Designing a nanobody against a potassium transporter component

The target is a peripheral membrane component of a potassium transporter from Verrucomicrobia bacterium ADurb.Bin070, possibly a single domain of the protein.

Target sequence: MLTKEVETDPAESAADLLDIHTERLKVRGGSSVCGQSLRAINLRARVGASVIGIERQGATQVNPTADDTLEAGDVVLVLGDDEQIERTRVLLA

The binder is a nanobody of 114 residues, and both chains are numbered sequentially rather than by an antibody scheme.

Starting sequence: DVQLQESGGGLVQAGGSLRLSCAASGSLLDFFDVGWWRQAPGKEREFVARIHGNTDIGLADSVKGRFTISIDSAENTLALQMNRLKPEDTAVYYCFALNLNLYWGQGTQVTVSS

Predicted starting complex, target first:
């Protein structure tokens, strides 16, 4: 998981950081990401969000590596702002 | 930047068909995903169909066998053919296109009467 702080106008930077949050997003069974590694999916480059966890069958893998794969029914813990999370929701469907 | 405009919605009897179109101001082939979501009154929007990488088609379970999604590259339009429509398909249908940005159309109303 990578959360980057940006040094800009302190008031604006603080407001931007407060808009960052996490969301639990389910991988749909027909999603194109099924069977792909996090490296191949490359969420950061595609939608700007970070994967910080994968829940599978009740077990949670925290800070998954780039070689970890997504499977149908996984719940992905995603870090980002509202737009990044929405883009991720669309990508995982 | 990219503008999406849906058309083809309307009122149809259960069992009938409609074909939705989505015209785009930029090339649909340049996106990671293009497709359709829908939202019934008082409900959360839900996934309907997408094309990933211009060839990999995904459909929601509730529409498999009834809906078909395609891109007409010559017309630069995305189409959703909806057959054997049911009252539960009643919703506003939104075209989307996803690359580094997510673009939505205005939506087109589909109403299926019983």
């Amino acid at each position: 998981m990578l959360t980057k702080e940006v040094e800009t106008d302190p008031a604006e930077s603080a407001a931007d950081l407060l808009d960052i949050h996490t969301e639990r997003l389910k991988v749909r069974g027909g999603s194109s990401v099924c069977g792909q590694s996090l490296r191949a999916i490359n969420l950061r480059a595609r939608v700007g969000a970070s994967v910080i966890g994968i829940e599978r069958q009740g077990a949670t893998q925290v800070n998954p590596t780039a070689d970890d794969t997504l499977e149908a029914g996984d719940v992905v813990l995603v870090l980002g702002d509202d737009e990044q999370i929405e883009r991720t929701r669309v990508l995982l469907a | 930047d990219v503008q999406l405009q849906e058309s083809g919605g309307g009122l149809v009897q259960a069992g009938g068909s409609l074909r939705l179109s989505c015209a785009a101001s930029g090339s649909l082939l340049d996106f990671f995903d293009v497709g359709w979501w829908r939202q019934a009154p008082g409900k959360e929007r839900e996934f309907v169909a997408r094309i990933h990488g211009n060839t990999d088609i995904g459909l929601a379970d509730s529409v498999k066998g009834r809906f078909t999604i395609s891109i007409d590259s010559a017309e630069n339009t995305l189409a959703l053919q909806m057959n054997r429509l049911k009252p539960e398909d009643t919703a506003v249908y939104y075209c989307f296109a996803l690359n580094l940005n997510l673009y939505w159309g205005q939506g087109t109303q589909v109403t299926v009467s019983s």

The site on the target includes the helical stretches R44 to V47 and E86 to L91, along with loop residues such as R28, G30, S32 and A93. The nanobody meets it with both its CDR loops and its framework. All structures and effects on binding here are computed predictions, not measurements.

Each trial mutates the working design, meaning the best binder so far, which changes only when a variant outperforms it.

The first trial pairs G58Q in CDR2 with F96G in CDR3, and appears to compromise predicted binding severely. G58 has no steady contact, whereas F96 rests on the target's V90. The variant has no reliable pose. Losing the ring plausibly leaves a hydrophobic gap, though the two mutations cannot be separated.

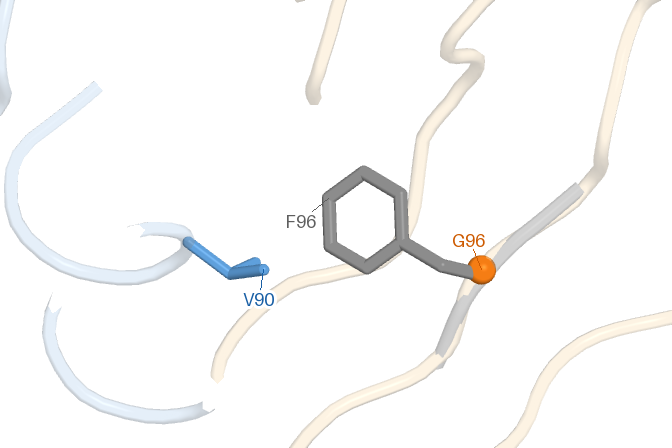
F96G beside the target's V90, overlaid on the earlier pose, with the old side chain gray, the new one orange and target residues blue. Dashes in these pictures mark polar contacts in a single prediction; the text counts only contacts that most of the models share.

For L102W in CDR3, predicted binding moves sharply downward. The leucine lies against the target's E86, R87 and V90, and with tryptophan no dependable pose emerges. Both side chains are hydrophobic, so the larger ring probably fits poorly against this helix.

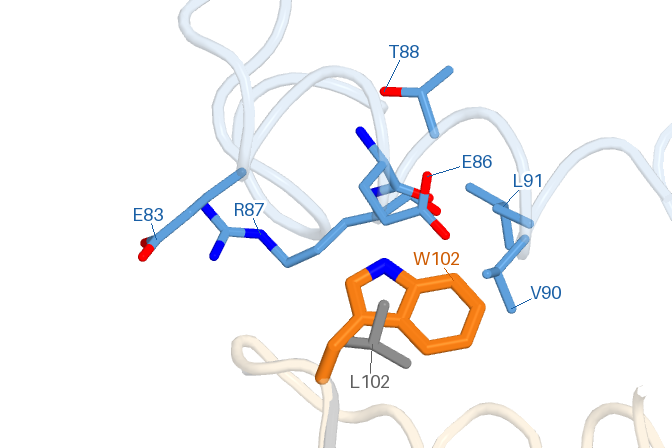
L102W overlaid on the earlier pose, near the target's E86, R87 and V90.

With D33L in CDR1 and H52F in CDR2, binding is expected to decrease. D33 only grazes the target's L91, and H52 sits against the target's S32. The variant's placement is uncertain, so the contacts offer no explanation.

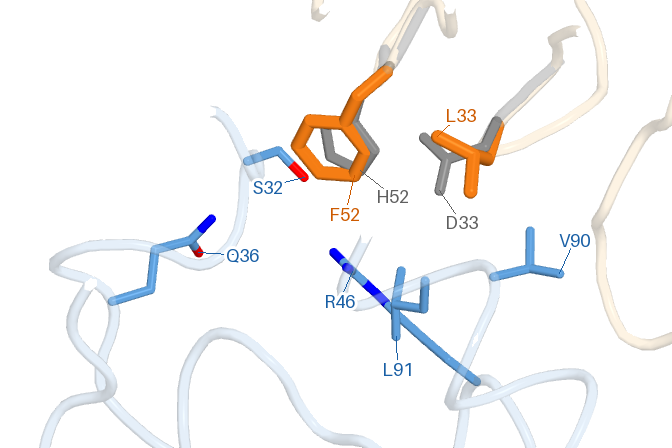
H52F and D33L overlaid on the earlier pose, near the target's S32, R46, V90 and L91.

The predicted effect of G58Y in CDR2 with L100G in CDR3 is negative. G58 has no steady partner, L100 leans on the target's R46, and the variant finds no clear pose. Glycine removes a side chain and may loosen the loop, but the tyrosine could also be responsible.

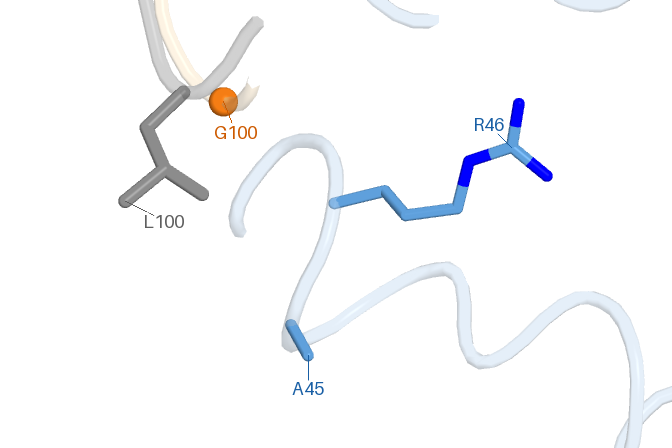
L100G near the target's A45 and R46.

If H52F is made alone, modelled binding improves. Phenylalanine keeps the contact with the target's S32 and also reaches L91, which plausibly suits a ring less polar than histidine. The binder's R50 gains hydrogen bonds to the backbone of the target's V90 and L91 while leaving S32, and the binder's W37 loses touch with the target's R89. H52F joins the working design.

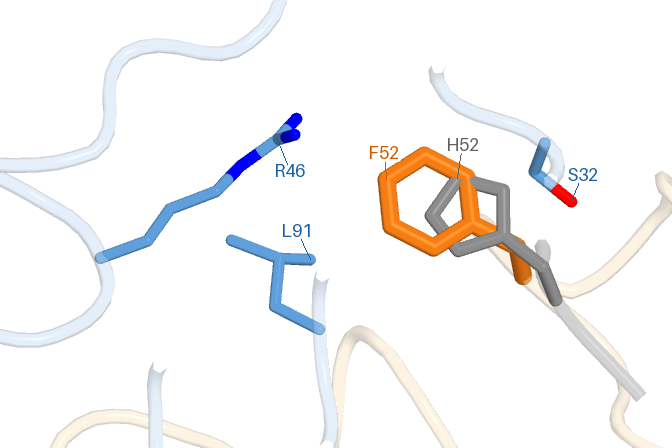
H52F among the target's S32, R46 and L91.

Combining F32N in CDR1 with R50M in CDR2 appears to weaken predicted binding greatly. F32 lies against the target's R46 and L91, while R50 hydrogen-bonds to the backbone of V90, L91 and A93. No reliable pose remains. Asparagine lacks the broad ring and methionine cannot donate those bonds, so either loss could matter.

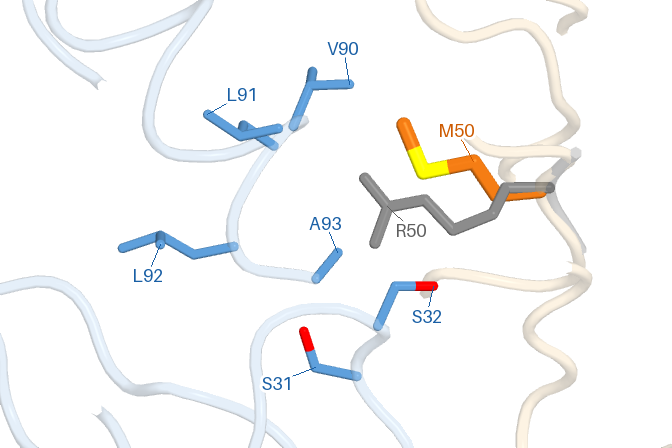
R50M overlaid on the earlier pose, near the target's V90, L91 and A93.

For F32Y with L102G, predicted binding again heads steeply downward. The binder's F32 touches the target's R46 and L91, and L102 covers E86, R87 and V90. The variant cannot be placed with confidence. Removing the leucine is a plausible cause, but the added hydroxyl may contribute.

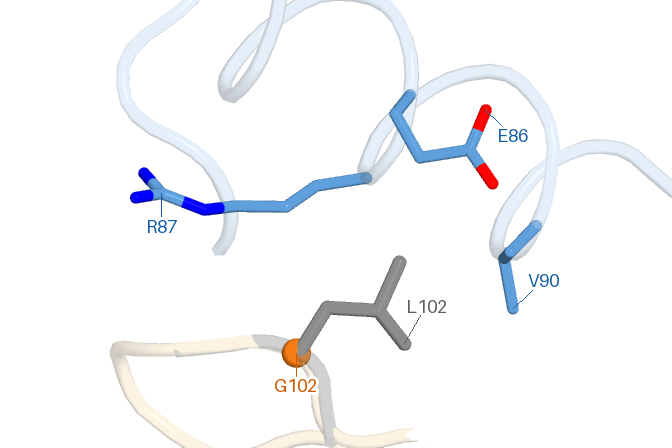
L102G overlaid on the earlier pose, beside the target's E86, R87 and V90.

With L98F in CDR3, binding is expected to fall a long way. The leucine nestles among the target's V47, R87, V90 and L91, and the variant has no convincing pose. A space this enclosed probably cannot accommodate a larger, rigid ring.

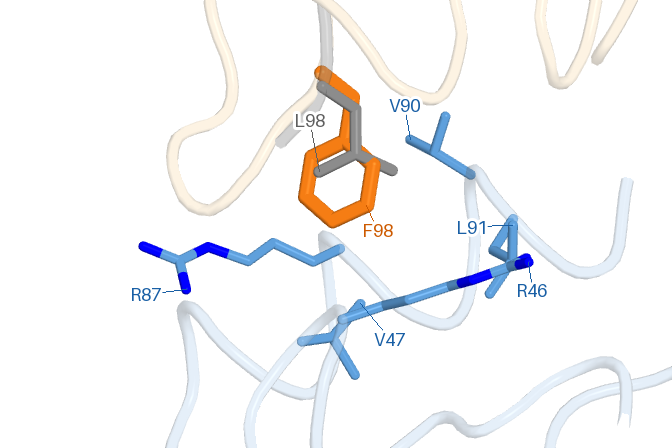
L98F among the target's R46, V47, R87, V90 and L91.

The computed effect of R50F with N101D, in CDR3, is negative. R50 had bonded to the backbone of the target's V90, L91 and A93, and N101 had brushed R87. The nanobody now adopts a different pose, with F50 on the target's I20 and L79 and D101 just reaching A66. Arginine may help hold the original pose, though it is not changed alone here.

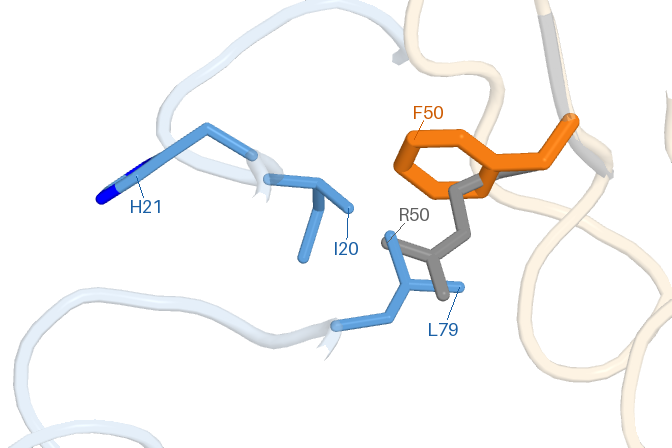
R50F near the target's I20, H21 and L79, with the old binder overlaid on the new pose.

If G53E in CDR2 and L100R are made together, predicted binding improves greatly. Glycine had no steady contact, but E53 forms a salt bridge with the target's R46. L100 had rested on R46 and made a backbone hydrogen bond to R87, whereas R100 touches both only lightly. A salt bridge from the binder's R45 to the target's E86 disappears. The new charge pair is an appealing explanation, but credit belongs to the two mutations jointly, and both enter the working design.

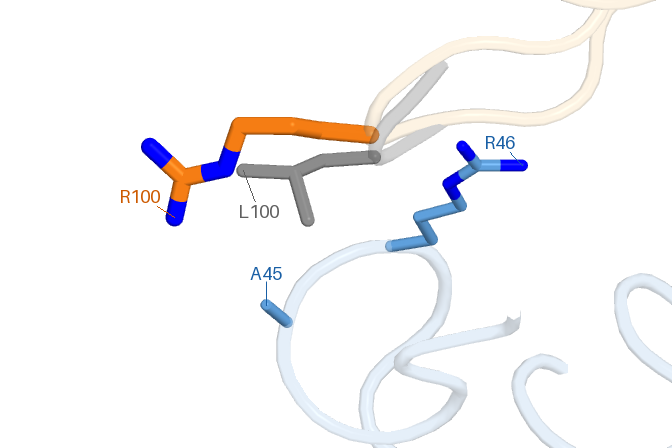
L100R near the target's A45 and R46.

D33L, now made alone, appears to boost predicted binding. Aspartate only skimmed the target's V90 and L91, while leucine settles against both, a better chemical match for nonpolar side chains. The binder's F52 gains contact with the target's R46. Its R50 trades backbone bonds to the target's V90, L91 and A93 for one to G30, and returns to S32. The working design keeps D33L. The same mutation fared poorly alongside H52F before E53 and R100 were present, which suggests that its value depends on its surroundings.

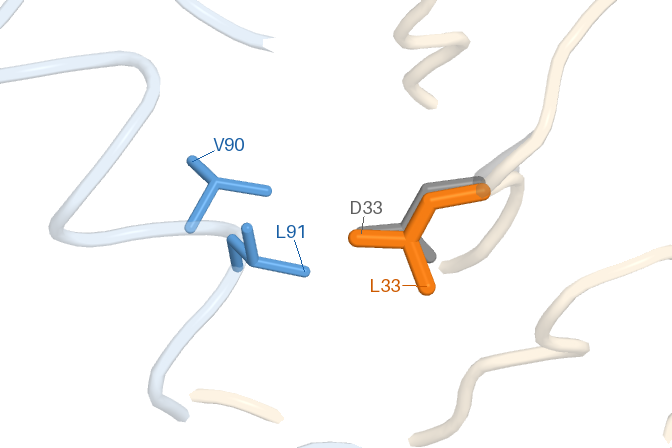
D33L beside the target's V90 and L91.

For R100I, the predicted direction is sharply downward. In the working design, R100 makes a backbone hydrogen bond to the target's R87, despite their like charges. With isoleucine the pose shifts, I100 lands on the target's V62, and the binder's F52 leaves R46. Since leucine could also make that bond, isoleucine's branching close to the backbone may be the difficulty.

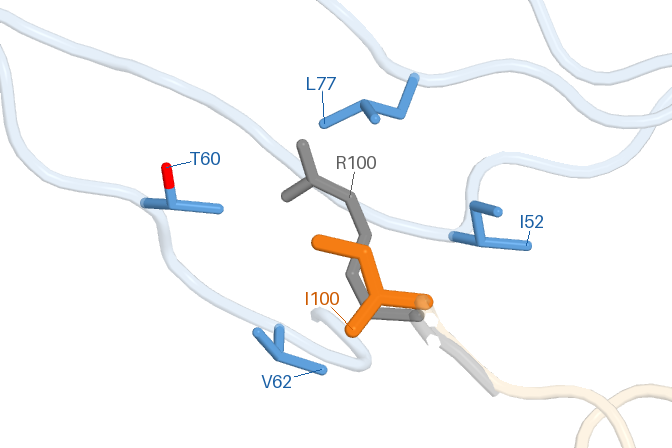
R100I near the target's I52, T60, V62 and L77, with the old binder overlaid on the new pose.

With E53D, binding is expected to decrease. Both acids form the salt bridge with the target's R46, so the contacts do not explain the difference. Glutamate's extra carbon may allow better geometry.

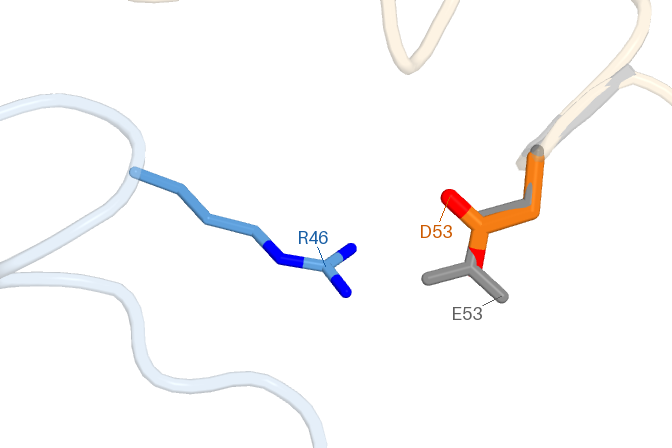
E53D beside the target's R46.

The predicted effect of N101E with L102K is strongly negative. N101 scarcely meets the target's R87, while L102 lies on E86, R87 and V90. The variant yields no trustworthy pose. Lysine would put a charge beside nonpolar V90 and positive R87, although the glutamate may share the blame.

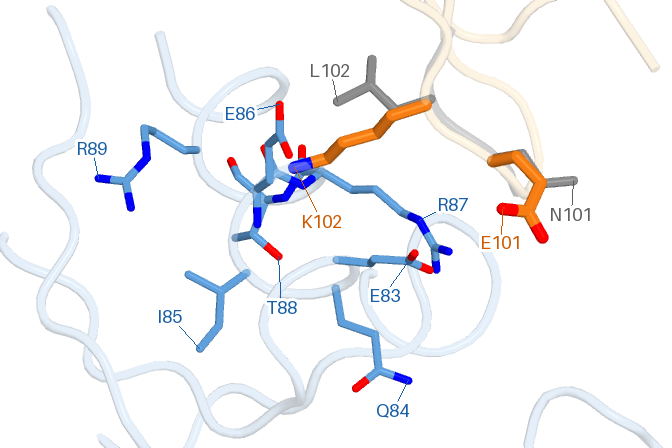
L102K and N101E overlaid on the earlier pose, along the target's E83 to R89.

If N101Y is made, modelled binding suffers. Tyrosine, like asparagine, only brushes the target's R87. The ring adds no evident contact, and the reason for the decline is unclear.

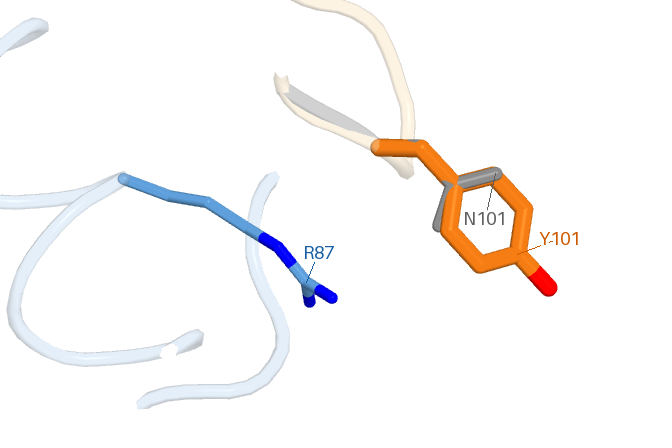
N101Y near the target's R87.

F52L appears to compromise predicted binding badly. Phenylalanine spans the target's S32 and R46, but leucine hardly reaches S32 and misses R46. The binder's R50 also loses its bond to the backbone of the target's G30. Hydrophobicity alone seems insufficient here.

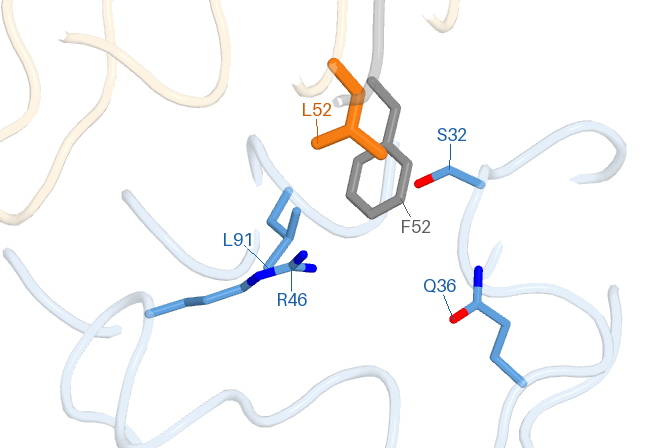
F52L among the target's S32, Q36, R46 and L91.

For F32Y alone, predicted binding moves downward. Tyrosine keeps the contact with the target's R46 and adds a hydrogen bond to its backbone. An extra bond need not be a net gain, perhaps because the hydroxyl must give up water to form it.

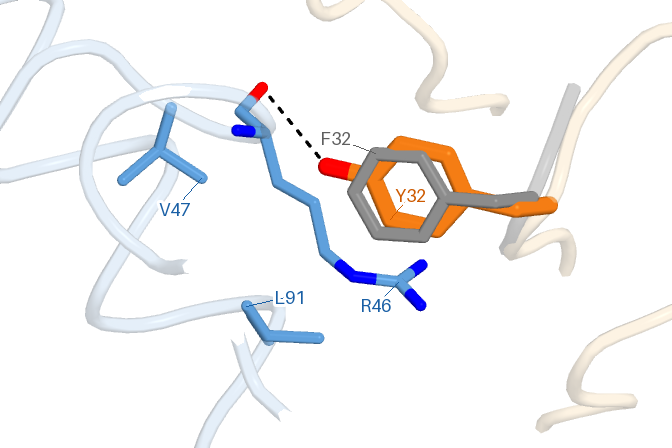
F32Y near the target's R46, V47 and L91.

With F52V, binding is expected to drop steeply. Valine touches the target's S32 but not R46. The binder's R100 loses its backbone bond to the target's R87, although W37 regains contact with R89. Taken with histidine and leucine, this suggests that position 52 needs a broad, nonpolar ring.

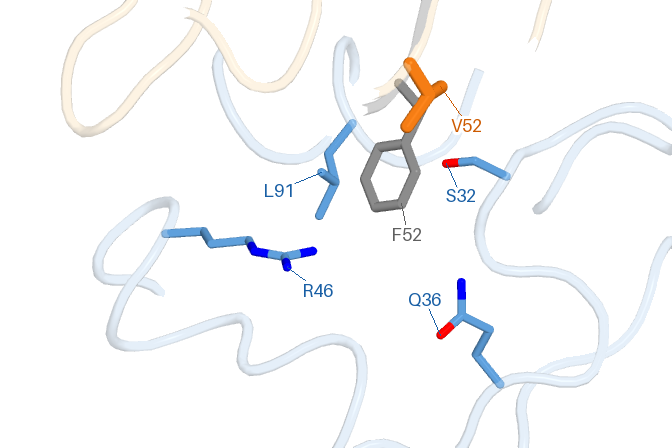
F52V among the target's S32, Q36, R46 and L91.

The best design overall carries D33L, H52F, G53E and L100R. It has a confidently modelled interface and is predicted to bind far better than the starting nanobody.

Final sequence: DVQLQESGGGLVQAGGSLRLSCAASGSLLDFFLVGWWRQAPGKEREFVARIFENTDIGLADSVKGRFTISIDSAENTLALQMNRLKPEDTAVYYCFALNRNLYWGQGTQVTVSS

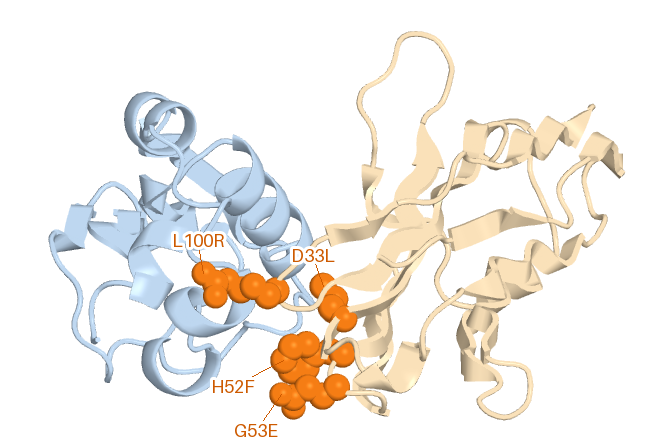
The final complex, with the target pale blue, the binder pale orange and side chains that differ from the start as orange spheres.

The predictions favor a binder that covers the target's V47, V90 and L91 with closely fitting hydrophobic side chains. Leucines at binder positions 33, 98 and 102 do this, supported by F96 and the framework's W37 and W104. Around the target's R46, they favor phenylalanines at binder positions 32 and 52 and a glutamate at 53. The preferred design also keeps arginine at 50, bonded to the target's backbone, arginine at 100 and asparagine at 101.

They disfavor larger rings at 98 and 102, aliphatic side chains at 52, a shorter acid at 53, isoleucine at 100, and tyrosine at 32 or 101. Removing the side chain at 96, 100 or 102, putting lysine at 102 and replacing R50 also look unfavorable, though these changes appear only alongside other mutations.